# Side-chain edits in an antibody Fv directed at a collagen XII-like protein

The target is a collagen alpha-1(XII) chain-like protein from Clupeocephala, possibly a single domain of it. Its modelled binding site combines a strand with neighbouring loops and helices.

Target sequence: CKTVVQADIVFLVDESWSVGQTSFSRVKDFISTIISSFQGMAFGTEGVRFGVTVFGDVPRMRIALTDYSSQEEVLRAVRDLPYVGGSRRMGDALQFLVDTVFSPVISRDHTPKIVVMITNGRSDDLVDAAAKAVADNGISLFAV

Starting Fv: VH: QVQLVQSGAEVKKPGSSVKVSCKASGYNITSYLLHWVRQAPGQGLEWMGWISPRNGIPQYNEKFKGRVTITADKSTSTAYMELSSLRSEDTAVYYCARLDYYSGYWGQGTTVTVSS VL: DIQMTQSPSSLSASVGDRVTITCKASQNVDRYLAWYQQKPGKAPKSLISSASRLQSGVPSRFSGSGSGTDFTLTISSLQPEDFATYFCQQDAYIPVTFGQGTKVEIK

Backbone model:
Amino acid sequence: CKTVVQADIVFLVDESWSVGQTSFSRVKDFISTIISSFQGMAFGTEGVRFGVTVFGDVPRMRIALTDYSSQEEVLRAVRDLPYVGGSRRMGDALQFLVDTVFSPVISRDHTPKIVVMITNGRSDDLVDAAAKAVADNGISLFAV
Amino acid sequence: QVQLVQSGAEVKKPGSSVKVSCKASGYNITSYLLHWVRQAPGQGLEWMGWISPRNGIPQYNEKFKGRVTITADKSTSTAYMELSSLRSEDTAVYYCARLDYYSGYWGQGTTVTVSS
Amino acid sequence: DIQMTQSPSSLSASVGDRVTITCKASQNVDRYLAWYQQKPGKAPKSLISSASRLQSGVPSRFSGSGSGTDFTLTISSLQPEDFATYFCQQDAYIPVTFGQGTKVEIK
Repeated sequence: CKTVVQADIVFLVDESWSVGQTSFSRVKDFISTIISSFQGMAFGTEGVRFGVTVFGDVPRMRIALTDYSSQEEVLRAVRDLPYVGGSRRMGDALQFLVDTVFSPVISRDHTPKIVVMITNGRSDDLVDAAAKAVADNGISLFAV
Repeated sequence: QVQLVQSGAEVKKPGSSVKVSCKASGYNITSYLLHWVRQAPGQGLEWMGWISPRNGIPQYNEKFKGRVTITADKSTSTAYMELSSLRSEDTAVYYCARLDYYSGYWGQGTTVTVSS
Repeated sequence: DIQMTQSPSSLSASVGDRVTITCKASQNVDRYLAWYQQKPGKAPKSLISSASRLQSGVPSRFSGSGSGTDFTLTISSLQPEDFATYFCQQDAYIPVTFGQGTKVEIK
């Protein structure tokens, strides 16, 4: 039997050059550890959904909330995440969560929207308006 | 309905410049990258670069660095690609495209002919 | 730069045939691969995104599969309108790169 709890969890991952390949690999390990802790839970349309969005010069969705319905698939996809580099435009990334990642077509009613932002430095762009948009759309944002 | 409509065909002399426009409609241009891709006669597709219309920051293929300038005007929902110091091998059809995680949309193409 | 190599470069087929086109990336691009169809004198048309996601309005006879370095586009029963050139494209890494194309011709 699998526990059925609906939650939409997105990792927003800094891939700027200041992170570096070694640290980026450690971030992938951290994400994998968190996803593994959901063992015994249903994944996919009726359960937990995981996504990964990276940001540097632009935000890019690497794993959409709708991509996978098993823990193993999500974990494999995390291991294969590419590291591209760039600046650290956090404001653009936050707005992208609202516009694209948690768009109305993707969002599930009565389901927590959780973002774990993983970054090692200051934003290269303004974040205030985008942070407000995130909050206004009921997205819980946690920084590590 | 996403549409990308490009400016018309151009004939240019070597050494000159060309500026191709791409007007987007049916979506919020600031939410997606716009790519520029060209295709020489009888050949495959070659990525020139992209732009984020939200912040106006382009990314270029190193092959074209120094000769290509990609810009966007979000108030008119229009992107531009300018290629300078034209050579005969720049004869190609130039496309703008919105190529995102879920979908891809292409402009109709702009034929640029470089001849003396 | 990631090289995308398609096989075959061209093929001849009859209406109703099953057609398979492969695309090989020079390094791991995960699922970040798209397929396009292009008819002479026309802009490319998006068929598949994310290796296997069929685009709106594209017939179900088209399918994509693969991940990592080896990808396949399949047309299950070739139709007259399917005679075209097909391209793969990766965007896992910059620069974005395309395969050289596969021309599907009438036998």

Numbering is sequential along each chain. Antibody residues are marked heavy or light, and unmarked residues belong to the target. Structures and outcomes alike are computed rather than measured, with each effect resting on how a structure prediction model rates the interface.

Initially, heavy CDR3 and light CDR1 and CDR3 meet the strand at R60, M61 and R62, while heavy CDR2 reaches the helix bearing D92, Q95 and D99.

## Round 1

Heavy S31R with light Y32H raises predicted affinity over the starting design. Where serine only grazes D99, the longer, positive arginine forms a salt bridge with it. Light H32 keeps the tyrosine's hydrogen bond to the R62 backbone but gives up P82. The new charge pair plausibly helps, though neither edit is tested alone. Both are carried forward.

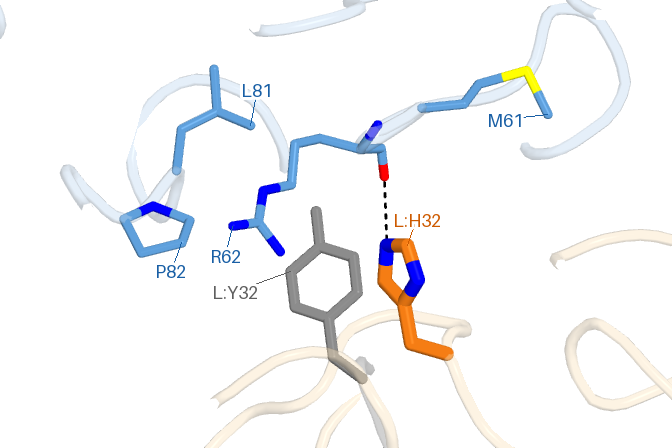
Light Y32H beside M61, R62 and P82, with the old side chain gray, the new one orange and target residues blue. Only one of the repeated predictions is pictured each time, with dashes for its possible hydrogen bonds; the text counts only contacts that most of the models share.

## Round 2

Heavy I57V comes out behind the best design so far in the prediction and is dropped. Isoleucine rests against target D57, whereas valine, one carbon smaller, makes no lasting contact. The position probably needs the extra reach.

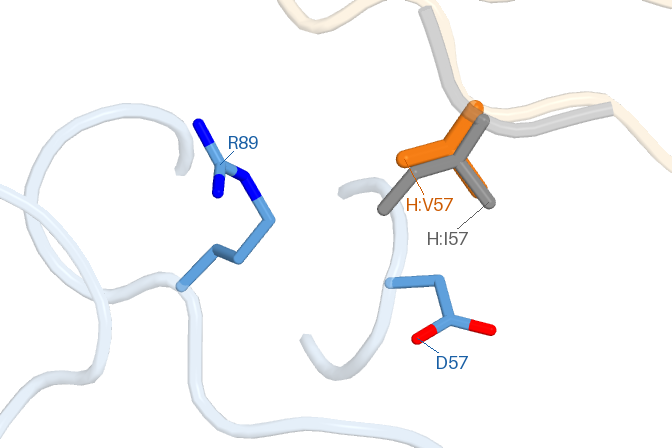
Heavy I57V with target D57 and R89.

## Round 3

Predicted affinity falls with light N28R/Y93T, and neither edit is kept. Light 28 exchanges a hydrogen bond to D80 for a positive charge near R62, a likely repulsion. Threonine at light 93 loses the tyrosine's contact with P82. The whole pose also shifts, making the cost hard to apportion.

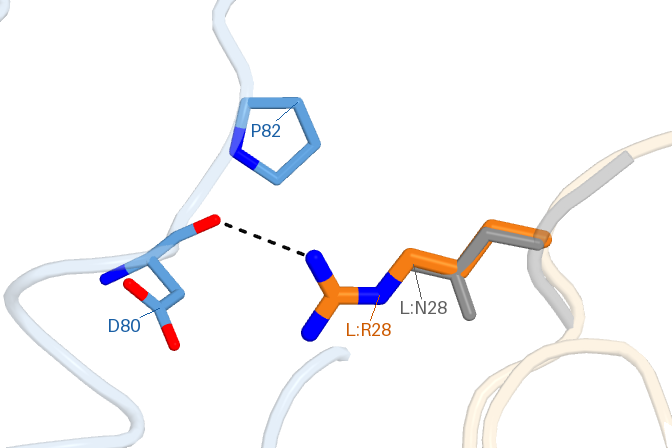
Light N28R near D80 and P82, with the old binder superposed on the new pose.

## Round 4

Heavy Y102F and light D30Q together come out ahead in the prediction, and both are retained. Without the hydroxyl, heavy 102 keeps M61 and trades T100 for the nonpolar A64 and I106. Glutamine at light 30 removes a negative charge near D80 and lies against P82. A better hydrophobic match, relief of repulsion or both could explain the gain.

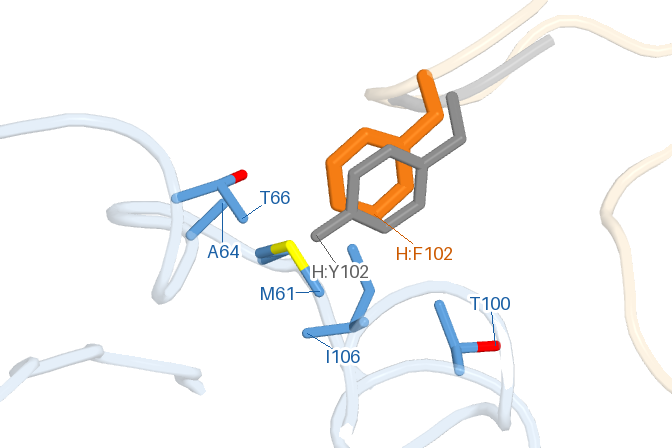
Heavy Y102F among M61, A64, T100 and I106.

## Round 5

Light Q30M/R31S leaves predicted affinity about level. Methionine extends beyond P82 to A77, D80 and L81, while serine surrenders most of the arginine's contact with Y68. The effects may cancel, and the best design so far is unchanged.

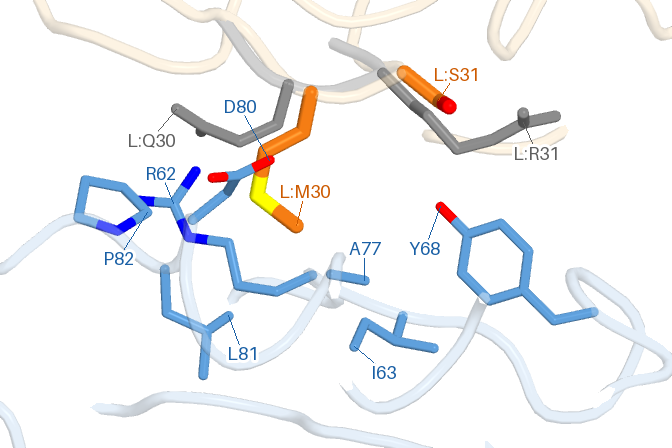
Light Q30M/R31S with Y68, A77, D80, L81 and P82.

## Round 6

With heavy F102Y and light D91K, predicted affinity falls steeply, and the pair is discarded. The model cannot place this variant reliably. Tyrosine at heavy 102 is tolerated in earlier designs, so suspicion rests on light 91, where a positive lysine replaces the aspartate that forms a salt bridge with R60.

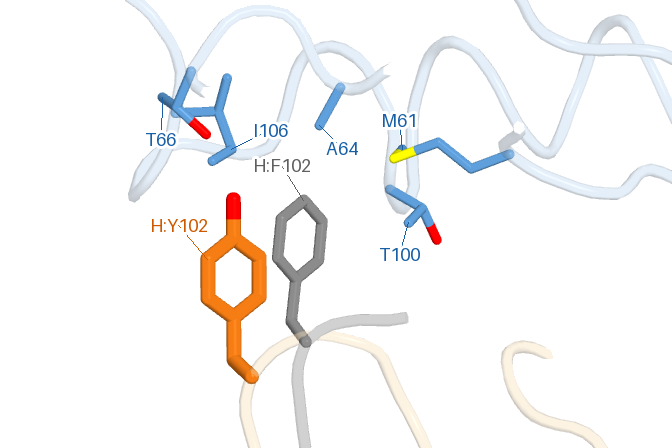
Heavy F102Y near M61, A64 and I106, with the variant superposed on the earlier pose.

## Round 7

Heavy R31Y/R54T comes out far behind in the prediction and is set aside. Both arginines form salt bridges with D99, which neither neutral replacement can do. Losing that attraction is a likely cause, although there is no dependable pose from which to read new contacts.

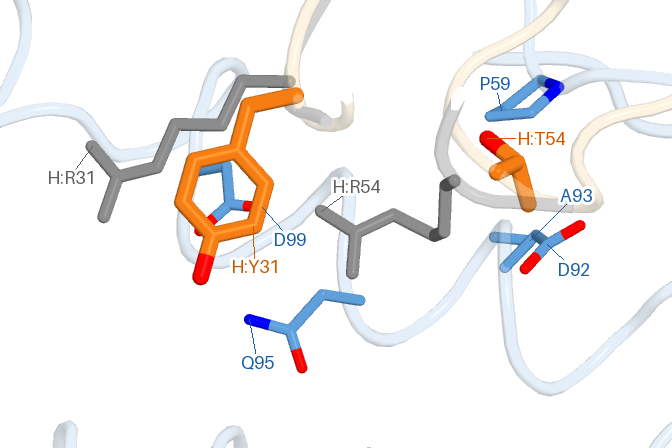
Heavy R31Y/R54T overlaid on the earlier pose, beside D92, Q95 and D99.

## Round 8

A large fall in predicted affinity follows heavy Y101V with light Y93E, so neither is adopted. Heavy Y101 spans M61, A64 and D67 and hydrogen bonds to D67, while valine reaches only M61. Glutamate at light 93 leaves P82 and finds no stable partner. The loss of either aromatic ring could contribute.

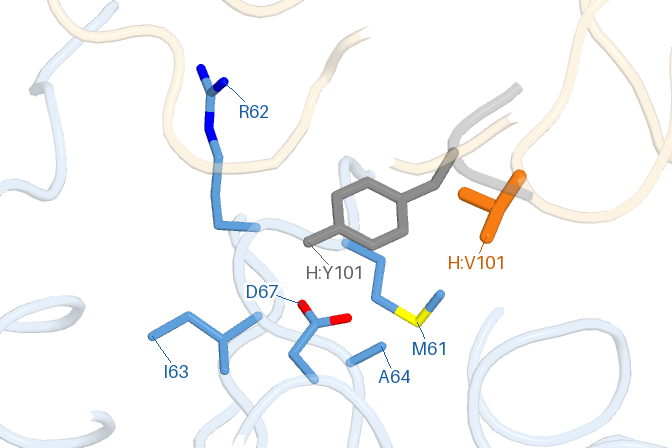
Heavy Y101V with M61, A64 and D67.

## Round 9

Heavy R31N/R54A sharply lowers predicted affinity and is not kept. The side chains that pair with D99 are again removed, and again the model settles on no trustworthy arrangement. The similar result with different replacements suggests that the missing arginines are the problem.

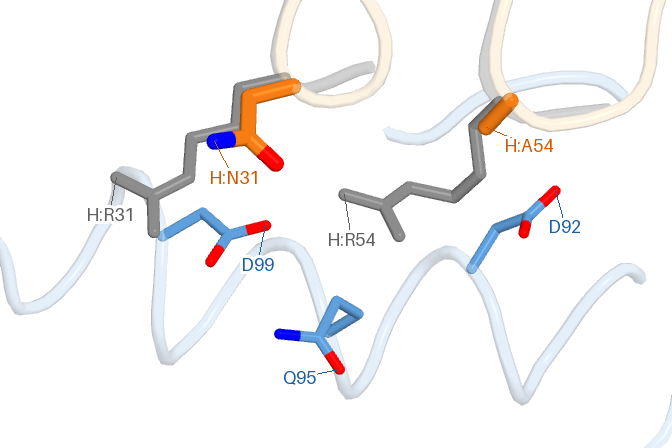
Heavy R31N/R54A placed on the earlier pose, near D92, Q95 and D99.

## Round 10

The prediction puts light D91Q/Y93K far behind, and the best design so far stands. The edits remove the acidic partner of R60 and the ring that lies on P82. Either loss may matter, but the variant's placement is too uncertain to show what replaces them.

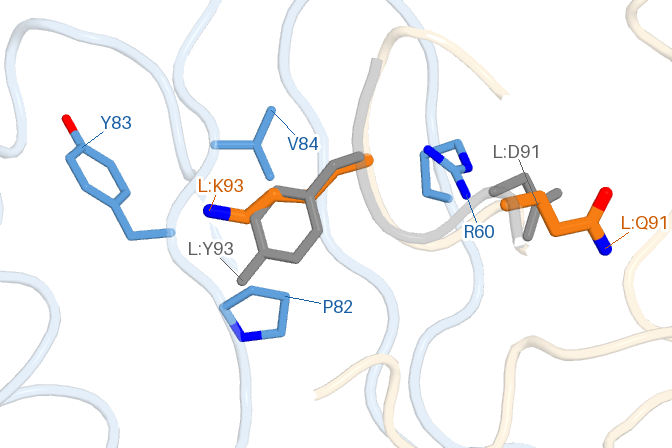
Light D91Q/Y93K overlaid on the earlier pose, with R60, P82 and V84.

## Round 11

Predicted affinity falls a long way with heavy Y101Q/F102L, which is dropped. Glutamine hydrogen bonds to the M61 backbone but abandons A64 and D67. Leucine still meets M61 and I106, with T100 in place of A64. As in round 8, the result suggests that smaller side chains cover this patch less well than aromatic rings.

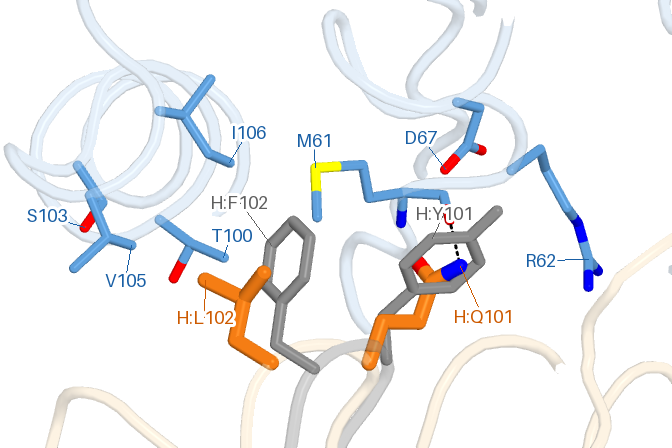
Heavy Y101Q/F102L among M61, D67, T100 and I106.

## Round 12

Heavy R54Y alone comes out far behind in the prediction and is discarded. Tyrosine finds P59, D92 and F96 but forfeits the arginine's contact with Q95 and salt bridge to D99. Heavy W50 also loses R60, and heavy I57 loses R89. This isolates heavy 54 as important: aromatic packing apparently cannot replace its charge pair, even with heavy R31 present.

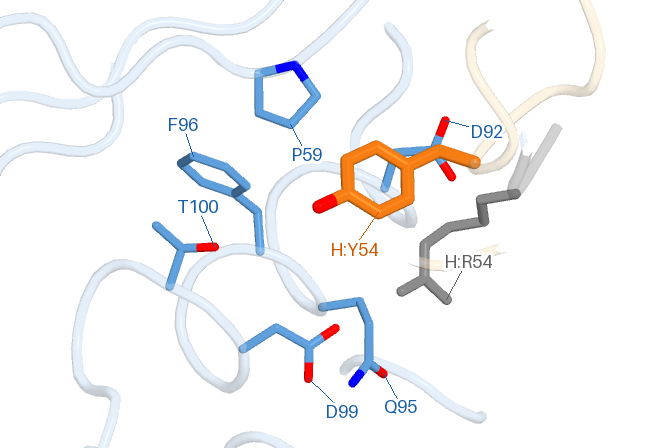
Heavy R54Y with P59, D92, Q95, F96 and D99.

## Round 13

Combining heavy F102W with light Y93K lowers predicted affinity, and neither edit is retained. Tryptophan preserves the phenylalanine's contacts, adding S103 and a hydrogen bond to the T100 backbone. Lysine, however, only brushes P82. Weaker packing there may outweigh the additions, or the larger ring may carry a cost that the contacts do not show.

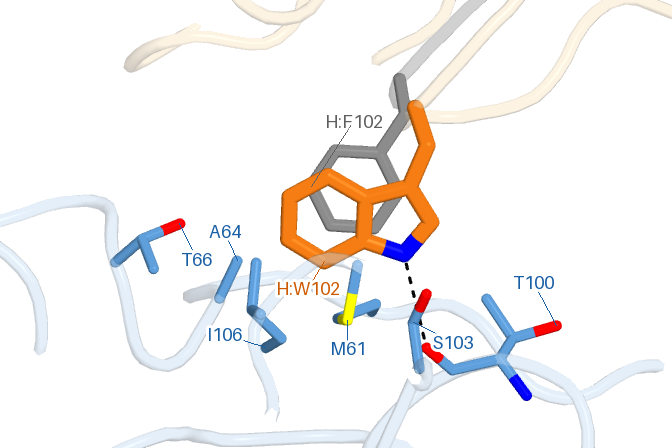
Heavy F102W among M61, A64, T100, S103 and I106.

## Round 14

Predicted affinity rises with light A92F, which is carried forward. The backbone hydrogen bond to R62 persists and is joined by one to R60, while the new ring lies against R62 and P82. Nearby, light Q30 gains hydrogen bonds to Y68 and the A77 backbone. Phenylalanine seems to fill space that alanine leaves empty.

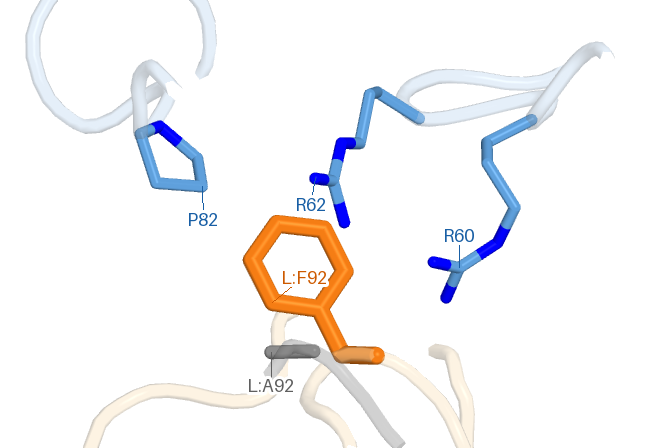
Light A92F beside R60, R62 and P82.

## Round 15

Heavy Y101F with light F92L comes out behind in the prediction and is not adopted. Lacking the hydroxyl, heavy 101 loses its hydrogen bond to D67, though it keeps M61 and A64 and adds I106. Light L92 still touches R62 and P82, but its backbone hydrogen bonds disappear. Lost hydrogen bonding at either position may explain the fall.

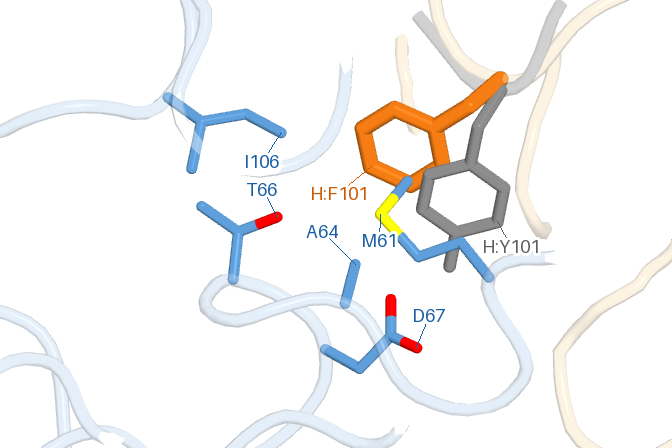
Heavy Y101F with M61, A64, D67 and I106.

## What the predictions favor

The best design overall is that of round 14, carrying heavy S31R/Y102F and light D30Q/Y32H/A92F. It has a confidently modelled interface and a predicted affinity far above that of the start.

Final Fv: VH: QVQLVQSGAEVKKPGSSVKVSCKASGYNITRYLLHWVRQAPGQGLEWMGWISPRNGIPQYNEKFKGRVTITADKSTSTAYMELSSLRSEDTAVYYCARLDYFSGYWGQGTTVTVSS VL: DIQMTQSPSSLSASVGDRVTITCKASQNVQRHLAWYQQKPGKAPKSLISSASRLQSGVPSRFSGSGSGTDFTLTISSLQPEDFATYFCQQDFYIPVTFGQGTKVEIK

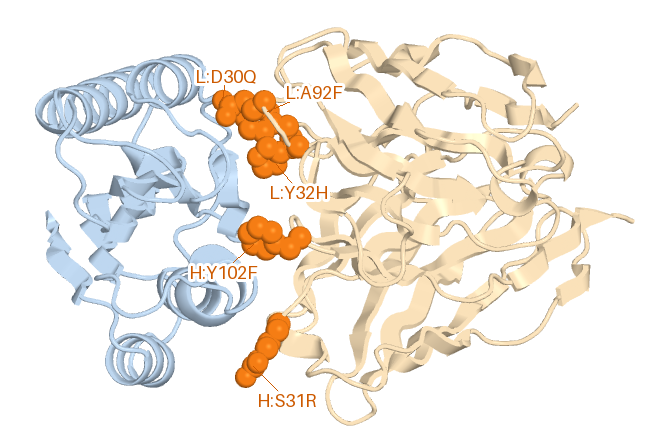
The final complex, with the target pale blue, the binder pale orange and side chains that differ from the start as orange spheres.

On the heavy chain, the predictions favor arginines at 31 and 54 facing D99, with the firmest evidence for heavy R54. Around M61, they favor tyrosine at heavy 101, whose hydroxyl can reach D67, and phenylalanine at heavy 102, next to I106. Isoleucine is preferred to valine at heavy 57.

On the light chain, they favor aromatic rings at 92 and 93 against P82, together with backbone hydrogen bonds to R60 and R62. Neutral residues at light 28 and 30 appear to suit the surroundings of D80. Aspartate at light 91 seems worth keeping, although it is only changed in paired edits and its salt bridge to R60 is absent from the final model.

The changes to avoid, by these predictions, are stripping D99 of its positive partners, shrinking the aromatic side chains of either CDR3, and adding positive charge near R60 or R62. Extra contacts do not reliably make up for losing a well-matched one.